# Mutating a minibinder against maltose O-acetyltransferase

The target was maltose O-acetyltransferase from Enterobacterales.

Target sequence: MYINAGCVFLDHAQISIGNDTLIGPNVTLTTASHEVSPALRGSGVTQAPISIGHNVWLGAGVVVLPGVKIGNNSVIAANSVVRSDVPENALYAGTPAVFKRDI

Starting binder: DDYNILTIRVSPGYLELKFAKNTVILKADKKGVFVRLNGKDAKPFTEKHHKEVVSLFKDFPGIVELIEKFYKQ

Structure prediction before any mutation:
């Protein structure tokens, strides 16, 4: 397991990172968000845990949003934004990150 | 050792890290920064304790940076 410099971890909900996982520099793992609706923006913070499996590779500058689960052995290409669960053994990329191929 | 999961919980003035059977809790308030190691009583986060905690996470620069934030603030 290796976690590069410049990463951001936010906040209140749990972040878990499995063994052998490689986290690139400047990765953001955020468990907290505000409501999209302007009427509800000040009413609180939504929170959901992040789970990153074993032997995952997060490329440099990846952003993982609240509640996302990333399956074992998967790869997220640099500068991608992950807003939904990633199955095991998959390559995901983009903003938002989408399935590219099995690996 | 194959399932050494790193667990992180962070909020303003609070950091909890679990890895390799160690639990480290850092709390900051008006009186200073305090550390709790493995369920033991909280102690002032002195330079000696800082070195001990950093050594547990030395292979994770991104985590060491998070700990340094508490030591220097």
């Amino acid at each position: 397991m290796y976690i590069n410099a410049g990463c951001v971890f936010l906040d209140h909900a749990q972040i878990s990172i499995g063994n052998d996982t490689l986290i690139g520099p400047n990765v953001t793992l955020t468990t907290a968000s505000h409501e999209v609706s302007p009427a509800l923006r000040g009413s609180g913070v939504t929170q959901a845990p992040i789970s990153i499996g074993h032997n995952v590779w997060l490329g440099a500058g990846v952003v993982v949003l609240p509640g996302v689960k990333i399956g074992n052995n998967s790869v997220i290409a640099a500068n991608s934004v992950v807003r939904s669960d990633v199955p095991e053994n998959a390559l995901y990329a983009g903003t938002p990150a989408v399935f590219k191929r099995d690996i | 050792d194959d399932y050494n999961i790193l667990t992180i919980r962070v909020s303003p003035g609070y950091l909890e890290l679990k890895f390799a059977k160690n639990t480290v809790i850092l709390k900051a308030d008006k009186k200073g920064v305090f550390v709790r190691l493995n369920g033991k009583d909280a102690k002032p986060f002195t330079e000696k304790h800082h070195k001990e905690v950093v050594s547990l996470f030395k292979d994770f620069p991104g985590i060491v940076e998070l700990i340094e934030k508490f030591y220097k603030q």

All structures and binding effects described here were predicted by computation, and none was measured.

## Step 1: p.Pro61Ala and p.Glu65Tyr

Following p.Pro61Ala and p.Glu65Tyr, predicted affinity fell sharply relative to the starting design, which remained the running best. In the binder's second helix, Pro61 had rested against target Tyr2 and Ala5, while Glu65 had touched target Ala5 and hydrogen-bonded to the backbone of Gly6. The variant could not be placed reliably on the target. Losing the rigid proline ring, the carboxylate or both may have loosened the helix's hold on this target loop.

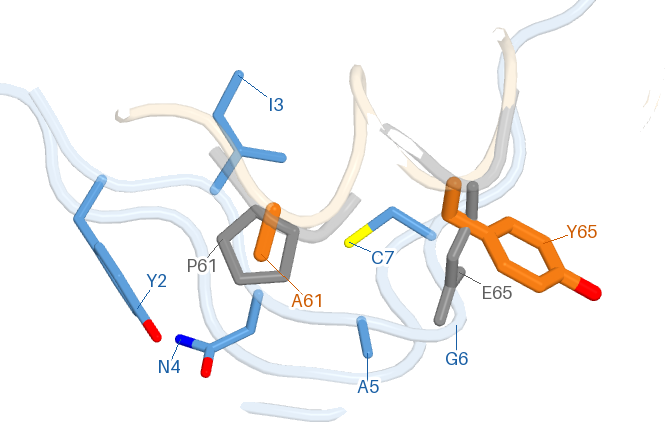
The binder's p.Pro61Ala and p.Glu65Tyr beside target Tyr2, Ala5 and Gly6, with old side chains in gray, new ones in orange and target residues in blue. Dashes in these pictures mark polar contacts in a single prediction; the text goes by what most predictions agree on, which may be fewer bonds.

## Step 2: p.Leu6Tyr and p.Asp59Leu

The predicted consequence of p.Leu6Tyr and p.Asp59Leu was greatly weakened binding, and both were discarded. Leu6, on the binder's first strand, had packed against target Met1 and Ile17 and shared a backbone hydrogen bond with the latter. The binder's loop residue Asp59 had only grazed target Tyr2 and Ile3. No dependable binding geometry emerged. A bulky, hydroxyl-bearing ring may have fitted poorly in leucine's nonpolar site, although the loop mutation could also have contributed.

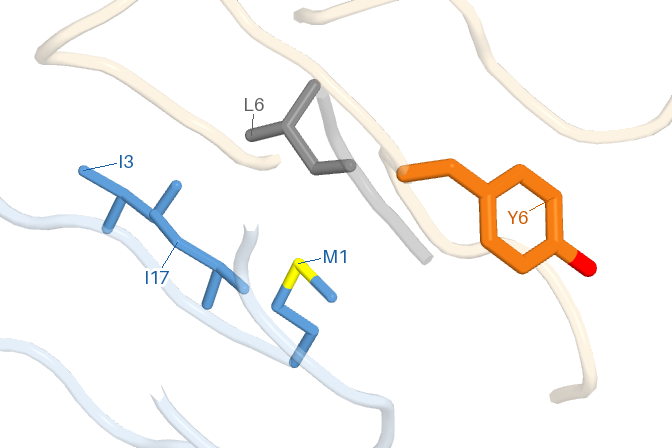
The p.Leu6Tyr variant laid onto the earlier pose, near target Met1, Ile3 and Ile17.

## Step 3: p.Ile8Thr, p.Arg9Gln and p.Val10Arg

Carrying p.Ile8Thr, p.Arg9Gln and p.Val10Arg, the modelled complex appeared far less stable than the running best, which was retained. All three lay on the binder's first strand. Ile8 had packed against target Phe9 and Ile15, Arg9 had met target His12 and Gln14, and Val10 had touched target Phe9 and Asp11. The variant's position on the target was uncertain. Making both nonpolar neighbors of target Phe9 polar or charged was a plausible cause, but no single mutation could be blamed.

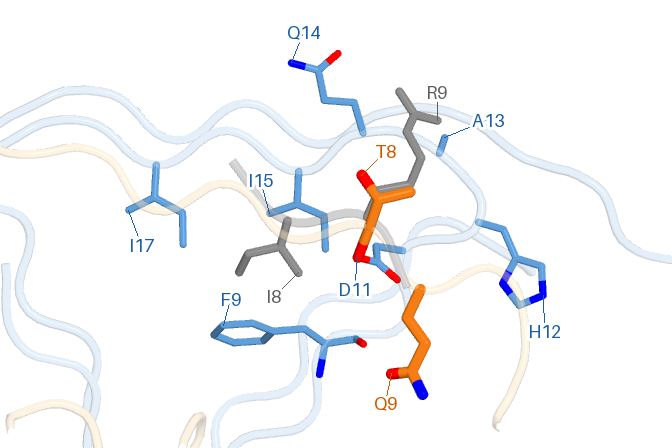
The binder's p.Ile8Thr and p.Arg9Gln near target Phe9, His12, Gln14 and Ile15.

## Step 4: p.Val10Asn and p.Phe60Met

The p.Val10Asn and p.Phe60Met variant was predicted to be a stronger binder than the running best, and it took that place. Asn10 gave up valine's packing against target Phe9 and Asp11 but hydrogen-bonded to the Phe9 backbone, keeping the main-chain bond to target His12. Its short amide could offer a hydrogen bond that valine's side chain could not.

In the binder's loop before the second helix, Phe60 had contacted target Met1 and Tyr2, whereas Met60 contacted Met1 and Ile3. The flexible methionine may have let the loop settle closer, since binder Asp59 now packed against target Tyr2 and formed a backbone hydrogen bond with target Ile3, which binder Pro61 also reached. The two mutations' contributions could not be separated.

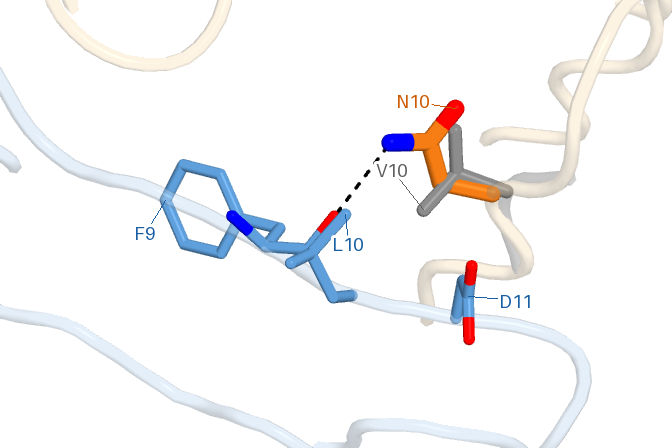
The binder's p.Val10Asn beside target Phe9, Leu10 and Asp11.

## Step 5: p.Leu6Trp, p.Gly62Glu and p.Ile63Leu

Together, p.Leu6Trp, p.Gly62Glu and p.Ile63Leu pushed predicted binding steeply downward, and none was kept. In the binder's second helix, Gly62 had made backbone hydrogen bonds with target Ile3 and Asn4, and Ile63 had packed against target Ile3 and Phe9. No trustworthy complex was obtained. A side chain at position 62 might have obstructed that close backbone approach, tryptophan might have crowded target Met1 and Ile17, and leucine's different branching might have disturbed the packing at 63.

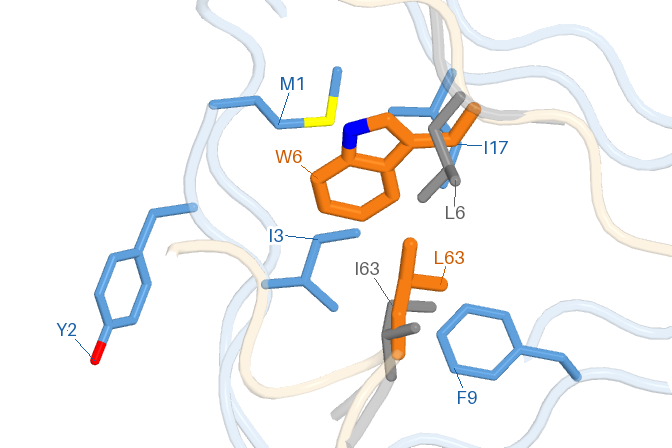
The variant with p.Leu6Trp and p.Ile63Leu laid onto the earlier pose, near target Met1, Ile3, Phe9 and Ile17.

## Step 6: p.Arg9Leu

Predicted affinity following p.Arg9Leu was maintained near that of the running best, which kept its arginine. Binder Arg9 had hydrogen-bonded to the backbone of target His12 and lain against Gln14. Leucine instead packed against target His12 and Ala13, and binder Pro12 gained contact with His12. The new packing apparently offset the lost interactions, suggesting that a positive charge was not essential here.

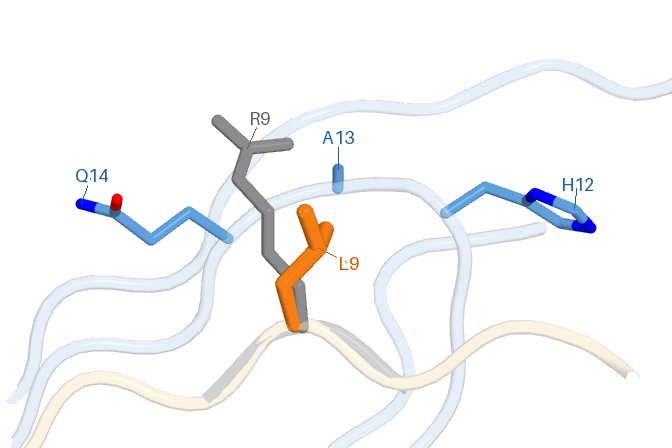
The binder's p.Arg9Leu beside target His12, Ala13 and Gln14.

## Step 7: p.Phe19Trp

The computed consequence of p.Phe19Trp was strengthened binding, and the variant became the running best. On the binder's second strand, both the old and new rings packed against target Met1. The broader indole may have covered the methionine more fully. Shifts elsewhere could also have mattered: binder Tyr3 and Ile5 gained contact with target His54 and Ser16, respectively, while binder Asn4 lost its packing against target Asn19.

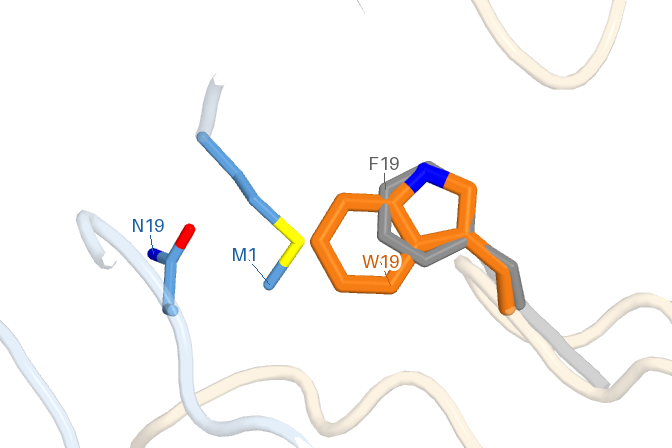
The binder's p.Phe19Trp near target Met1 and Asn19.

## Step 8: p.Arg9Lys and p.Asn10Asp

With p.Arg9Lys and p.Asn10Asp, the predicted complex appeared less stable than the running best, and the pair was dropped. Binder Lys9 still lay against target Gln14 but lacked arginine's hydrogen bond to the His12 backbone. Binder Asp10 lost asparagine's bonds to target Phe9 and His12, and merely brushed those residues and Asp11. Aspartate has no amide to donate a hydrogen bond, and its charge may have been unwelcome near target Asp11. Either mutation could have contributed.

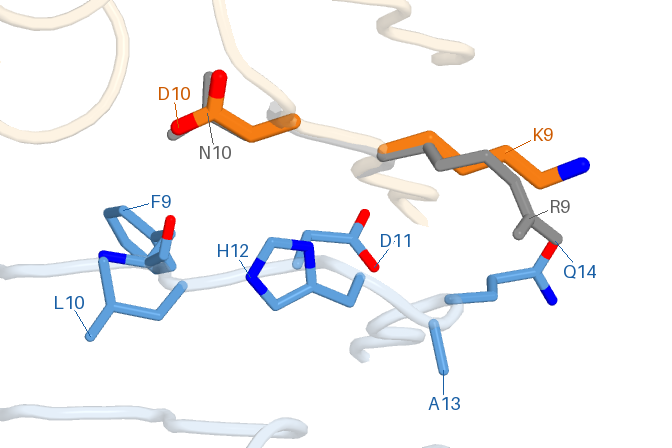
The binder's p.Arg9Lys and p.Asn10Asp near target Phe9, Asp11, His12 and Gln14.

## Step 9: p.Ile5Thr and p.Lys69Arg

The p.Ile5Thr and p.Lys69Arg variant was essentially no different from the running best in predicted binding and was not adopted. On the binder's first strand, threonine packed against target Ser16 as isoleucine had, so a smaller β-branched residue seemed adequate beside this small polar partner. Position 69, in the binder's second helix, made no lasting target contact with either basic side chain.

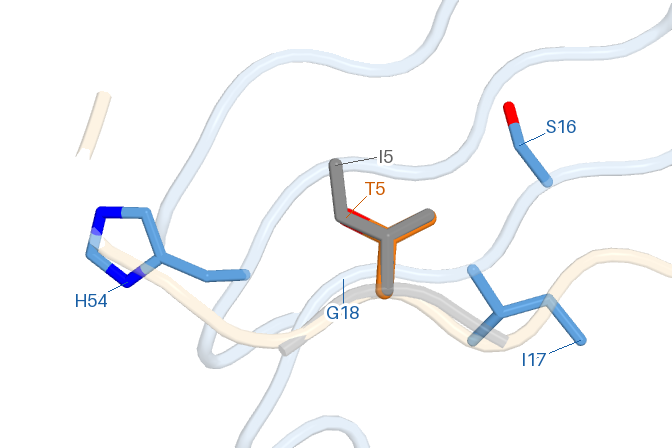
The binder's p.Ile5Thr near target Ser16, Ile17, Gly18 and His54.

## Step 10: p.Asp1Ser, p.Lys21Gly and p.His50Lys

In combination, p.Asp1Ser, p.Lys21Gly and p.His50Lys pushed predicted binding upward, and all three entered the running best. They lay at the binder's N-terminus, in a loop and in its first helix, respectively, and none touched the target consistently before or after. The only contact change was that binder Tyr3 left target His54, so the contacts did not explain the gain.

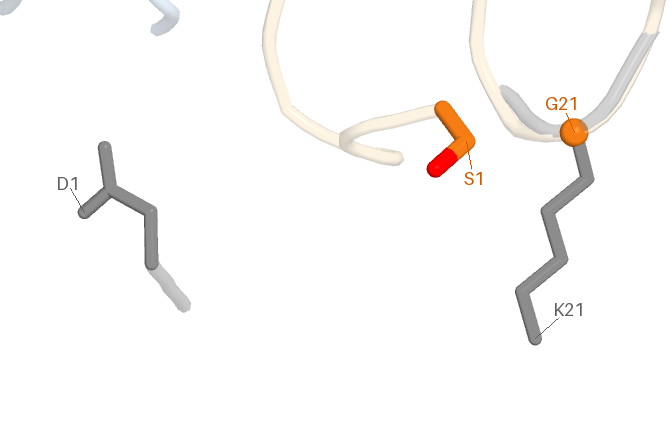
The binder's p.Asp1Ser and p.Lys21Gly, with the old binder laid onto the new pose and no target residue close enough to draw.

## Step 11: p.Glu47Lys

After p.Glu47Lys, computed affinity stayed about level with the running best, so glutamate was retained. Neither residue engaged the target from this site in the binder's first helix, which probably explained why even a charge reversal mattered little.

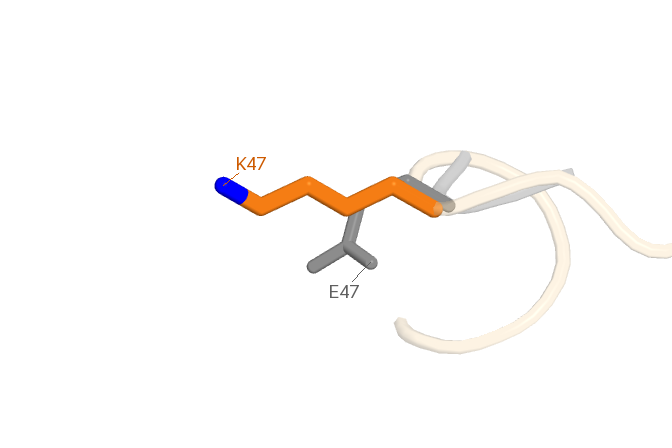
The binder's p.Glu47Lys, with no target residue close enough to draw.

## Step 12: p.Phe70Met

The expected consequence of p.Phe70Met was preserved binding, and the running best stood. Position 70, in the binder's second helix, had no sustained contact with the target as either nonpolar residue. Binder Pro61 picked up a contact with target Ala5, without evident benefit.

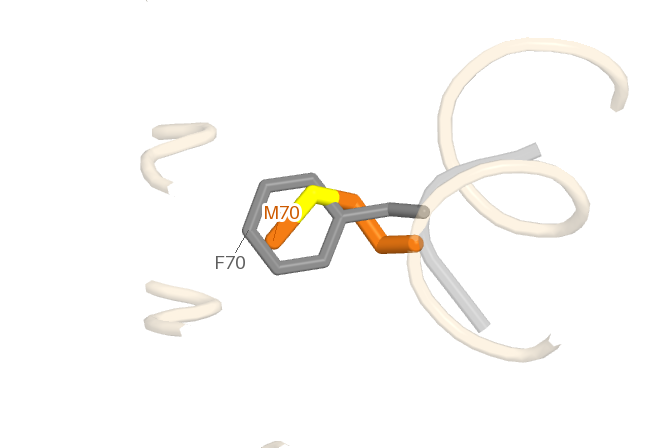
The binder's p.Phe70Met, with no target residue in drawing range.

## Step 13: p.Leu6Ile

Carrying p.Leu6Ile, the modelled complex appeared less stable than the running best, so leucine stayed. Isoleucine kept the packing against target Met1 and Ile17 and the backbone bond to Ile17. Binder Tyr3 and Pro61 even gained contact with target His54 and Ala5, respectively. The contacts thus did not account for the decline. Moving the branch nearer the backbone may have worsened the fit, which would agree with a site selective for leucine's shape.

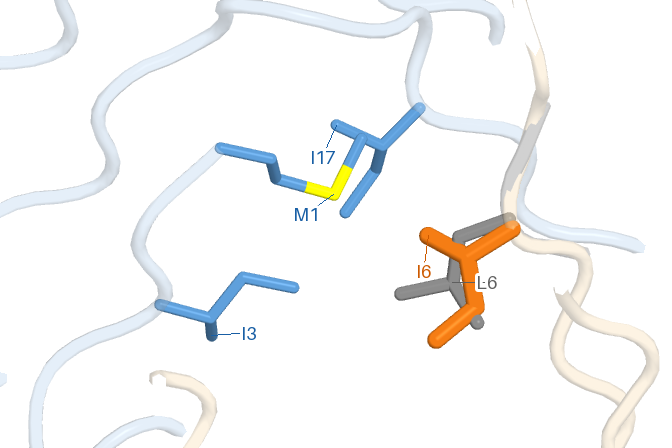
The binder's p.Leu6Ile beside target Met1, Ile3 and Ile17.

## Step 14: p.Leu26Ile

The p.Leu26Ile variant was predicted to bind about as well as the running best and was set aside. This was the same exchange as in the previous step, but on the binder's third strand, where neither isomer regularly met the target. Branching apparently mattered less here.

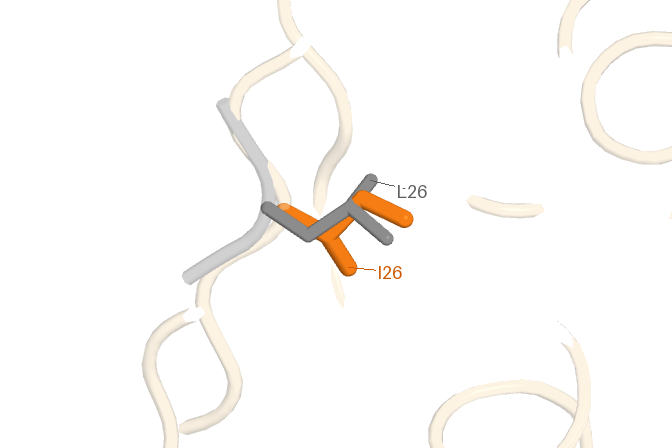
The binder's p.Leu26Ile, with no target residue near enough to show.

## Step 15: p.Leu6Phe, p.Arg9Gln and p.Met60Gln

Jointly, p.Leu6Phe, p.Arg9Gln and p.Met60Gln drove predicted binding far downward, and all were rejected. Binder Leu6 and Met60 had both packed against target Met1, as well as Ile17 and Ile3, respectively, while binder Arg9 had bonded to the target His12 backbone. The variant found no convincing placement. A rigid ring at 6 and a polar amide at 60 may have spoiled the nonpolar cluster. Every aromatic tried at position 6 had now accompanied a large predicted loss, though always alongside other mutations.

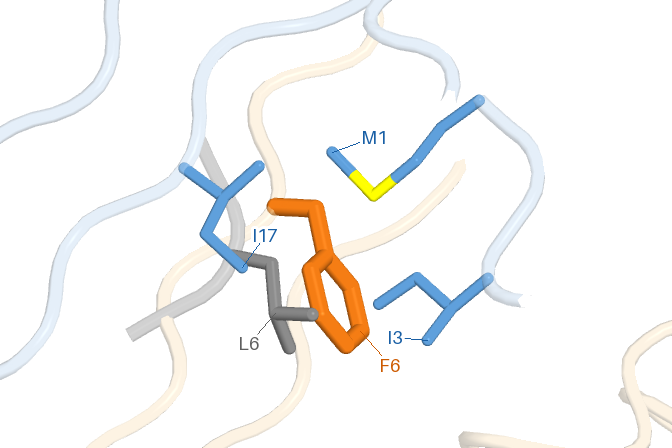
The binder's p.Leu6Phe near target Met1, Ile3 and Ile17.

## Step 16: p.Tyr14Phe

Predicted affinity following p.Tyr14Phe was roughly maintained, and the running best was unchanged. Neither ring made persistent target contact from this position on the binder's second strand, so the hydroxyl seemed to contribute little.

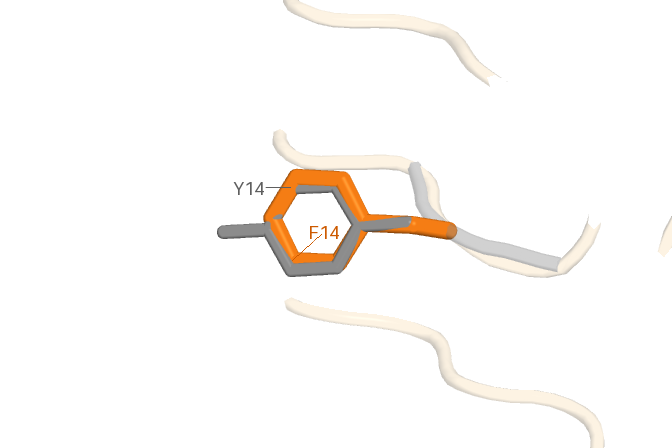
The binder's p.Tyr14Phe, with no target residue close enough to draw.

## Step 17: p.Ile8Gln, p.Trp19Tyr and p.Gly62Val

The modelled consequence of p.Ile8Gln, p.Trp19Tyr and p.Gly62Val was severely weakened binding, and none was carried forward. Binder Ile8 had packed against target Phe9 and shared a backbone bond with Ile15, Trp19 had covered target Met1, and Gly62 had bonded to the backbone of target Ile3 and Asn4. The variant's binding mode was unresolved. Polarity at 8 and added bulk at 62 echoed steps 3 and 5, but the smaller ring at 19 might also have played a part.

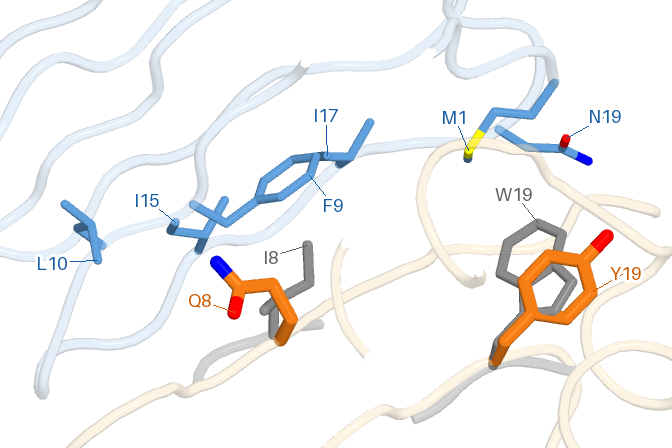
The variant with p.Ile8Gln and p.Trp19Tyr laid onto the earlier pose, near target Met1, Phe9 and Ile15.

## Step 18: p.Tyr3Pro and p.Ile5Thr

With p.Tyr3Pro and p.Ile5Thr, the computed complex appeared about as stable as the running best, which was retained. Tyr3, in the binder's N-terminal loop, no longer held steadily to the target, and proline did not either. Binder Thr5 again preserved the contact with target Ser16, reinforcing the view that this site tolerated some polarity.

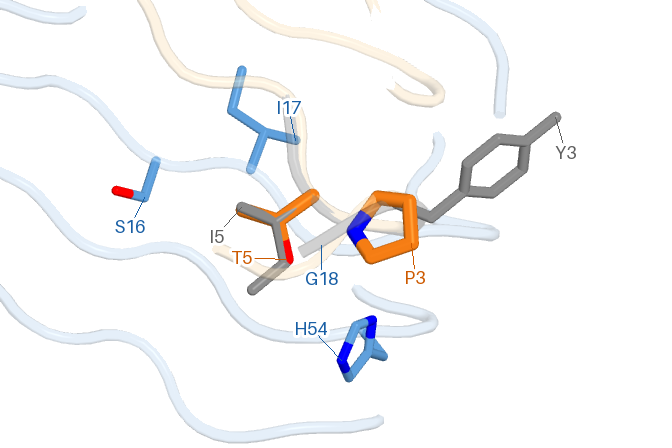
The binder's p.Tyr3Pro and p.Ile5Thr, with target Ser16, Ile17, Gly18 and His54.

## Step 19: p.Leu6Ile and p.Arg9Lys

The p.Leu6Ile and p.Arg9Lys variant was predicted to be a weaker binder than the running best and was discarded. Binder Ile6 again kept leucine's contacts with target Met1 and Ile17, while binder Lys9 touched target Gln14 without bonding to the His12 backbone. Since p.Leu6Ile alone had lowered predicted binding, the lysine's share remained uncertain.

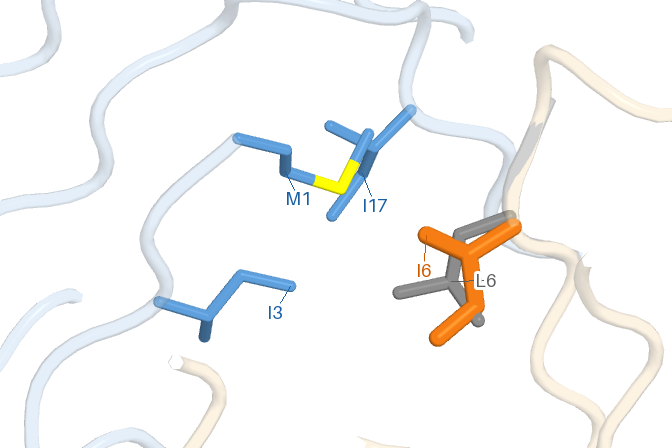
The binder's p.Leu6Ile next to target Met1, Ile3 and Ile17.

## The final design and the target's preferences

The best design overall came from step 10 and carried p.Asp1Ser, p.Val10Asn, p.Phe19Trp, p.Lys21Gly, p.His50Lys and p.Phe60Met. It was predicted to bind far better than the starting design, with a confidently modelled interface.

Final binder: SDYNILTIRNSPGYLELKWAGNTVILKADKKGVFVRLNGKDAKPFTEKHKKEVVSLFKDMPGIVELIEKFYKQ

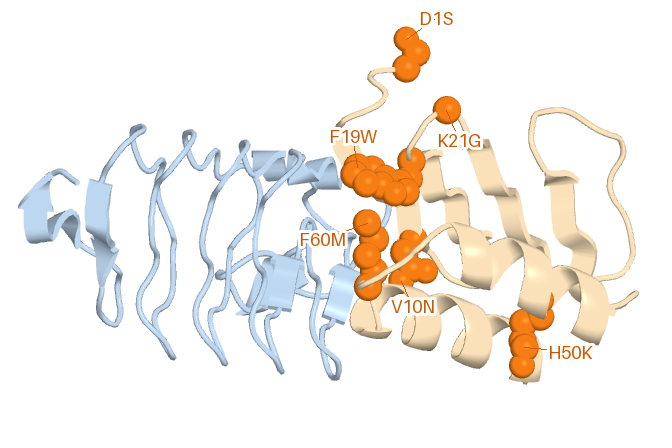
The whole final complex, with the target in pale blue, the binder in pale orange and side chains that differ from the start as orange spheres.

The predictions favored a binder that held the target's backbone in two places. Binder Asn4, Leu6, Ile8 and Asn10 formed main-chain hydrogen bonds with target Asn19, Ile17, Ile15 and His12, respectively. Binder Asp59, Gly62 and Glu65 bonded to the target backbone at Ile3, Asn4 and Gly6, with binder Pro61 packing alongside.

Among side chains, the predictions favored a nonpolar enclosure for target Met1, made of leucine at binder position 6, a broad aromatic at 19 and methionine at 60. Isoleucines at binder positions 8 and 63 covered target Phe9. A neutral amide at 10 reached the target backbone, and arginine or leucine served at 9. Position 5 accepted threonine, and the mutations tried at 3, 14, 26, 47, 69 and 70 made little difference.

The clearest thing to avoid was isoleucine at binder position 6. On the weaker evidence of combined mutations, the predictions also disfavored aromatics at 6, polar residues at 8 or 60, lysine at 9, charge at 10, bulk in place of Gly62, and replacing Pro61 and Glu65 together.